Swapping side chains on a nanobody against a PTS EIIA protein

The target is the EIIA component of a PTS system from Bacillota.

Target sequence: MFGIKRKKVDVFEVVTPIEGICIPITAVMDEVFAKKMMGDGFAIRPSEDTNQVVAPISGKIVALPESKHAIGIMDETRGVSVLVHIGLDTVGLNGRGFTAHVKLNQEVKAGTLLVTLDRQTMATAGLDMTTIVVFTEGYTGEVPLGSKLHQQLAAGTPVLKQA

Starting nanobody, numbered sequentially along the chain: QVQLVESGGGLVQAGGSLRLSCAASGATSSLSAITWFRQAPGKEREFVAAVRLRNSIITYLPSVKGRFTISRDNAKNTVYLQMSSLKPEDTAVYYCGGLALGLTDPGLWSFYWGQGTQVTVSS

All structures and binding outcomes here are computed predictions, not measurements.

Q: The first variant is N55D+I57F+W109F. The binder's Asn55 grazes target Thr140, its Ile57 rests against that residue, and its Trp109 covers target Val32 and Met38. Is the binder predicted to become less sticky?

A: No, it is predicted to be stickier, and becomes the current lead. In CDR3, Phe109 keeps the tryptophan's partners and adds target Phe33, so the smaller ring may fit this greasy patch better. In CDR2, Phe57 shifts to target Lys36, while Asp55 stays peripheral. No single swap can claim the gain.

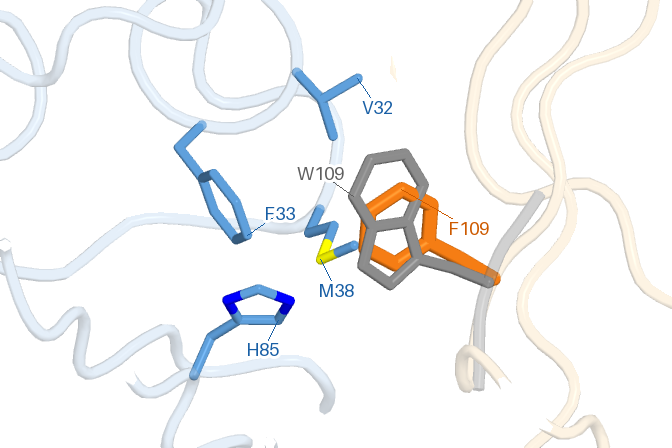
W109F, with the old side chain gray, the new one orange, and target Val32, Phe33, Met38 and His85 blue. Dashes in these pictures mark polar contacts in a single prediction; the text counts only contacts that most of the models share.

Q: The binder's Thr35 touches target Met37, its Phe109 fills the greasy patch, and its Phe111 meets target Val32. How does predicted affinity change with T35V+F109Y+F111S?

A: It falls sharply. The new Val35 and Ser111 lose hold of the target, and Tyr109 gives up target Phe33. Adding hydroxyls while removing a ring probably suits this nonpolar surface poorly.

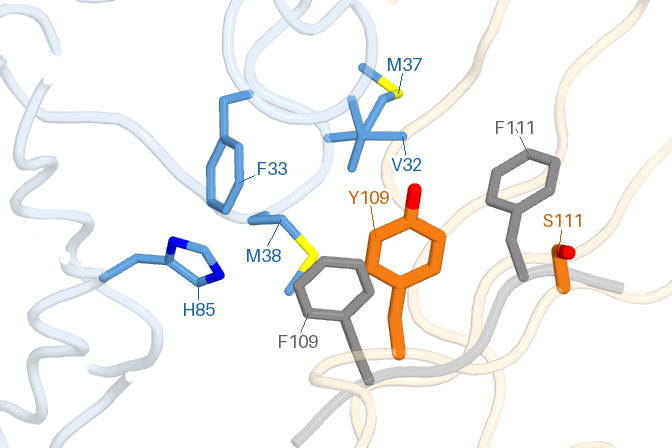
F109Y and F111S beside target Val32, Phe33, Met37 and Met38.

Q: In CDR3, Leu101 lies against target Met38, and Gly107 skims target His69 and Val91. What does L101F+G107N do to binding?

A: Predicted binding is about unchanged, so the current lead stays. Phe101 adds target Thr136, but Asn107 finds no stable partner, and binder Ser32 loses its hydrogen bond to the target backbone. Small gains and losses may cancel.

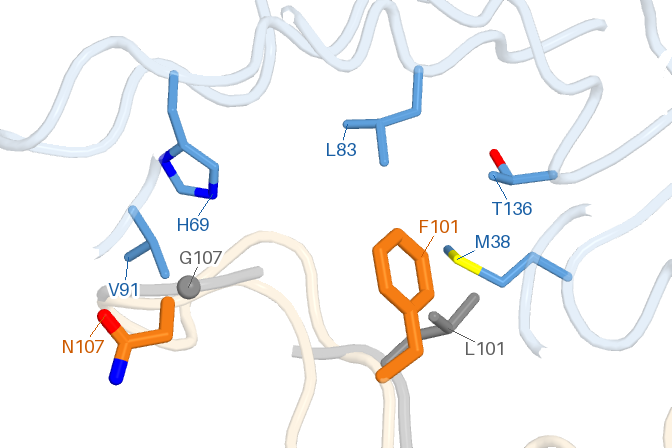
L101F and G107N near target Met38, His69, Val91 and Thr136.

Q: Binder Thr59 hydrogen-bonds to the backbone of target Lys35, and binder Leu101 leans on target Met38. Does T59D+L101N make the modelled binder less sticky?

A: Yes, it is predicted to be far less sticky. Asp59 loses the hydrogen bond, plausibly because a carboxylate cannot donate one as a hydroxyl can. Polar Asn101 leaves the target methionine, which likely prefers an oily neighbour.

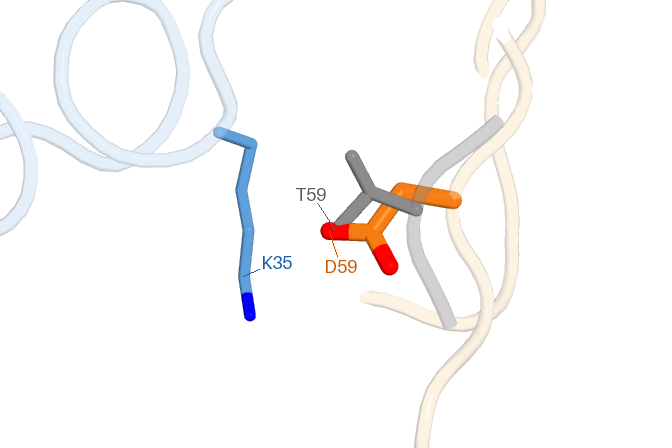
T59D next to target Lys35.

Q: Binder Phe57 lies along target Lys36, while binder Asp105 only brushes target Pro65. Where does predicted affinity go with F57L+D105M?

A: It drops steeply. Leu57 hardly reaches target Lys36 and Asp40, Met105 makes no lasting contact, and binder Arg54 loses its bond to the backbone of target Met38. A flat ring may support the lysine's carbon chain better than leucine does, though either swap could be responsible.

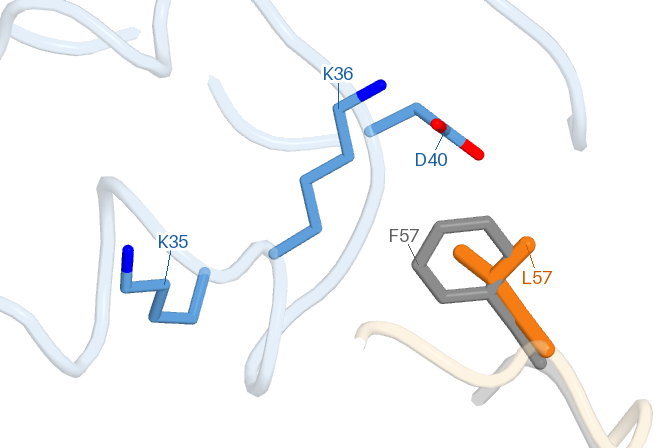
F57L with target Lys35, Lys36 and Asp40.

Q: Leu99 in CDR3 nestles among target Val32, Met37 and Met38, while the binder's Asp55 grazes target Thr140 and its Phe57 meets target Lys36. What follows for binding from D55A+F57Y+L99F?

A: Predicted binding becomes much weaker, and no reliable bound arrangement emerges. With no contacts to inspect, one guess is that phenylalanine is too bulky for the space Leu99 fills.

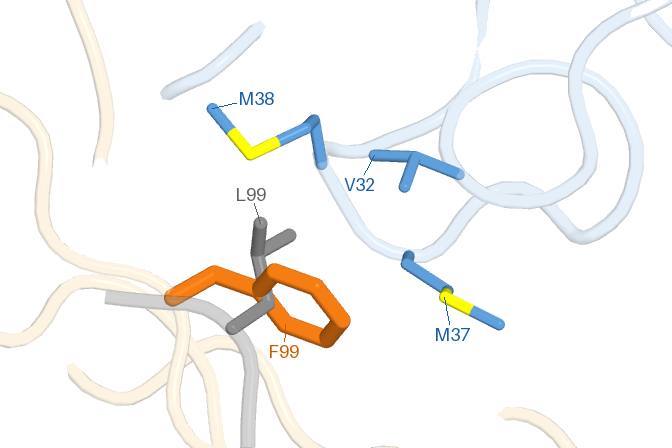
L99F among target Val32, Met37 and Met38.

Q: F57Y+P106R+F111G replaces the binder rings on target Lys36 and Val32, plus a proline lightly touching target Pro65, Ser67, His69 and Val91. Is the binder expected to be less sticky?

A: Yes, predicted stickiness falls a long way. Tyr57 keeps target Lys36 and adds Met37, and Arg106 remains marginal, but Gly111 loses target Val32. Removing a proline and adding a glycine may also make CDR3 too floppy.

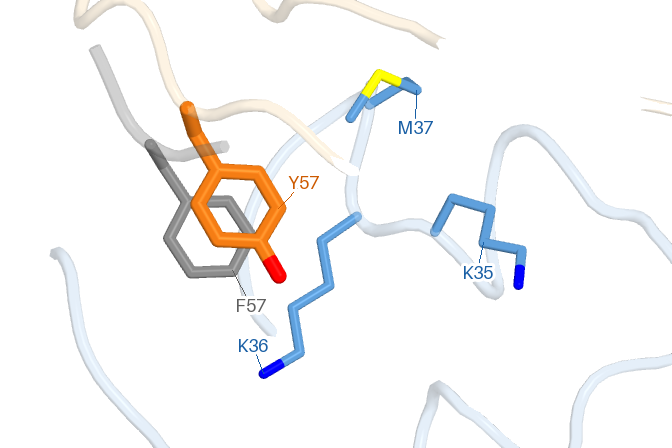
F57Y alongside target Lys35, Lys36 and Met37.

Q: Binder Gly107 sits at the edge of target His69 and Val91, and binder Leu108 presses on target Ala63, Pro65 and Ala70. How does predicted affinity respond to G107H+L108K?

A: It falls heavily, and the binder cannot be placed with confidence. Lysine would bring a charge onto a nonpolar patch, and histidine might crowd the loop.

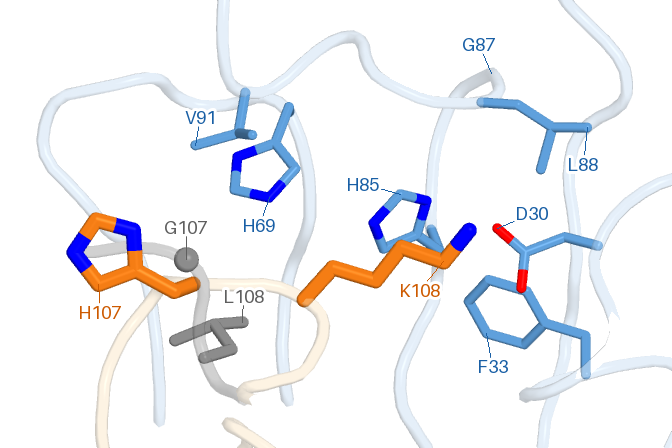
G107H and L108K laid onto the current lead's pose, near target Phe33, His69, His85 and Val91.

Q: In CDR2, Arg52 forms a salt bridge with target Asp40, bonds to the backbone of Lys36 and touches Met37 and Gly39. Binder Arg54 hydrogen-bonds to the target backbone at Met38, Phe135 and Thr136. What consequence does R52S+R54T have?

A: Computed binding is far weaker, again without a trustworthy structure. Serine and threonine are uncharged and probably too short to rebuild the arginines' network.

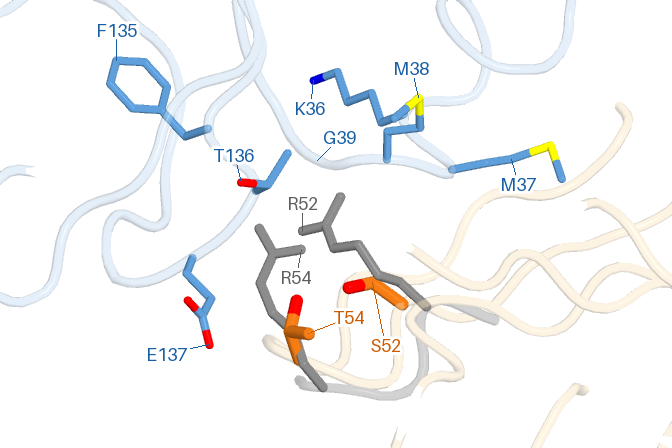
R52S and R54T facing target Lys36, Met37, Met38, Phe135 and Thr136.

Q: Binder Leu101 contacts target Met38, and binder Phe111 contacts target Val32. With L101F+F111M, does predicted stickiness decline?

A: No, it rises, and this variant becomes the current lead. Phe101 spans target Met38 and Thr136, while Met111 only skims Val32 of the target. The binder's Ala50 and Thr59 also settle against target Met37 and Lys35, respectively. Since L101F brought no net gain alongside G107N, flexible Met111 may help the binder seat itself, alone or together with the new ring.

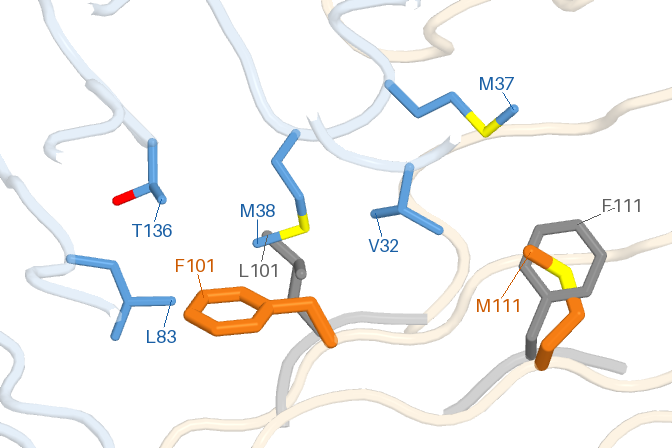
L101F and F111M with target Val32, Met37, Met38 and Thr136.

Q: Neither Ser56 in CDR2 nor Ser110 in CDR3 has a regular target partner. What happens to predicted affinity with S56D+S110R?

A: It holds about steady, and the swaps are not kept. Neither new side chain engages the target, so both charges probably stay in water.

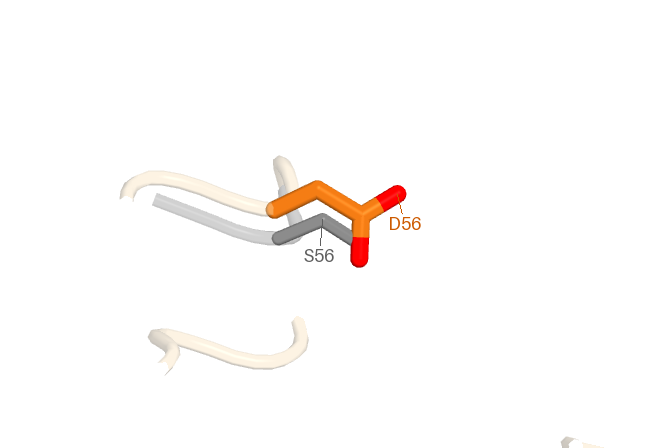
S56D, with no target residue close enough to draw.

Q: Binder Ser32 brushes target Met37, binder Arg54 bonds to the target backbone, and binder Phe101 covers target Met38 and Thr136. How does S32L+R54K+F101L affect binding?

A: Predicted binding weakens. Leu32 gains target Met38, but Lys54 keeps only the bond to target Phe135, and Leu101 scarcely reaches the ring's former partners. Lysine preserves the charge, so arginine's broad, hydrogen-bonding tip may be part of what is missing.

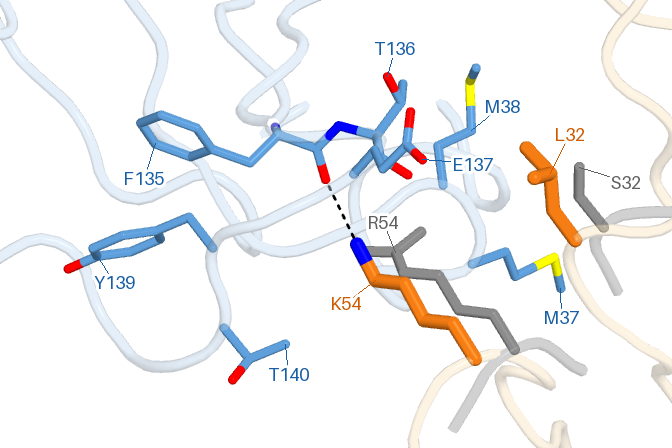
S32L and R54K near target Met37, Met38, Phe135 and Thr136.

Q: Binder Gly107 lightly touches target His69 and Val91, and binder Ser110 is free of the target. Is G107N+S110R predicted to be less sticky?

A: No, it is modelled as about equally sticky, and the current lead stays. Asn107 now rests on target Val91, apparently to little benefit, while Arg110 remains unpartnered.

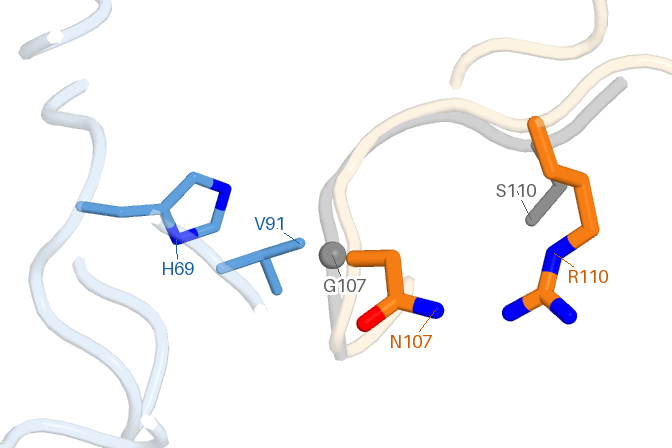
G107N and S110R with target His69 and Val91.

Q: The binder's Ser32 grazes target Met37, its Phe57 lines target Lys36, and its Leu103 covers target Val62 and Ala63. How does predicted affinity move with S32T+F57Y+L103I?

A: It stays roughly level, and nothing carries forward. Thr32 makes only glancing contact, Tyr57 retains target Lys36, and Ile103 keeps just target Ala63. These conservative swaps seem tolerated, suggesting that the earlier losses involving F57Y owe more to its companion swaps.

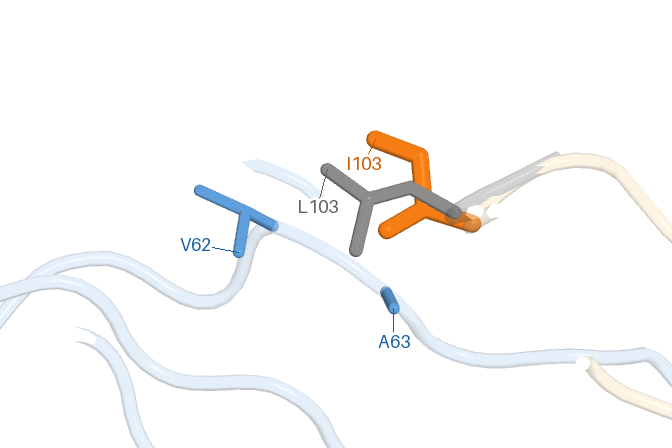
L103I beside target Val62 and Ala63.

Q: Binder Thr35 meets target Met37, binder Phe57 meets target Lys36, and binder Leu108 now sits on target Ala63, Pro65 and Leu83. What does T35I+F57V+L108D mean for binding?

A: Predicted binding becomes much weaker. Ile35 keeps target Met37, but Val57 loses contact, and Asp108 leaves its patch to hover near target His69, His85 and Val91. Losing the ring and putting a charge in a hydrophobic site probably both contribute.

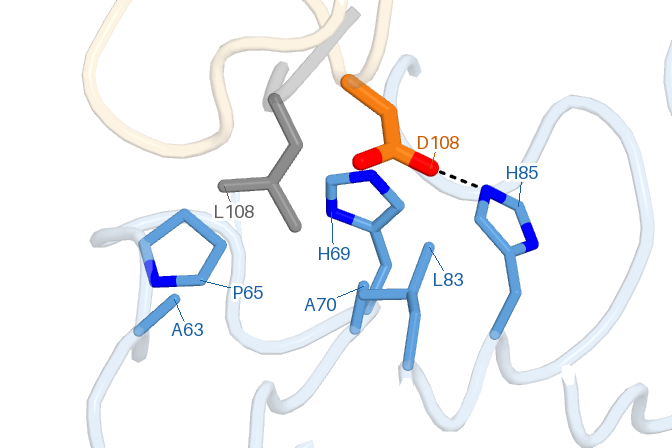
L108D among target Ala63, Pro65, His69, Leu83 and His85.

The best design overall carries N55D+I57F+L101F+W109F+F111M. Its modelled interface is confident, and it is predicted to bind far better than the start.

Final sequence: QVQLVESGGGLVQAGGSLRLSCAASGATSSLSAITWFRQAPGKEREFVAAVRLRDSFITYLPSVKGRFTISRDNAKNTVYLQMSSLKPEDTAVYYCGGLAFGLTDPGLFSMYWGQGTQVTVSS

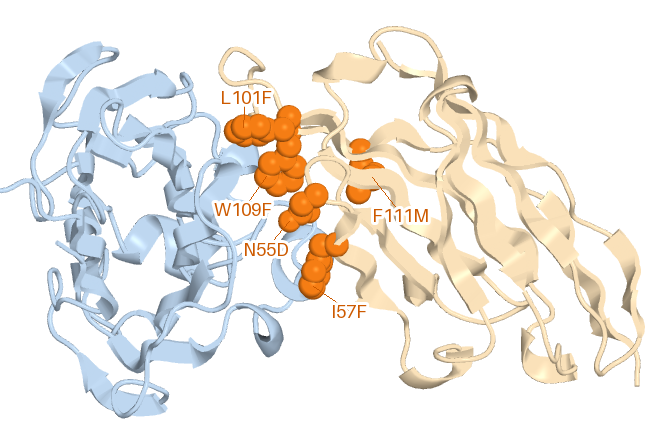
The final complex, with the target pale blue, the binder pale orange, and side chains that differ from the start as orange spheres.

The predictions favor a binder that wraps target Val32, Phe33, Met37 and Met38 in nonpolar side chains, chiefly its Leu99, Phe101 and Phe109, with its small Ala33, Thr35 and Ala50 closing around target Met37. Binder Leu103 and Leu108 extend that cover to the patch around target Ala63. In CDR2, they favor arginines at 52 and 54 and threonine at 59 for bonds to the target backbone, plus an aromatic ring at 57 against target Lys36.

Because the swaps come in groups, the cautions are inferences. On the binder, avoid charge at 108, extra bulk at 99, polar groups at 101 and 109, tiny residues at 111, and shorter replacements for the arginines. New charges appear best tolerated at positions such as 56 and 110, which stay clear of the target.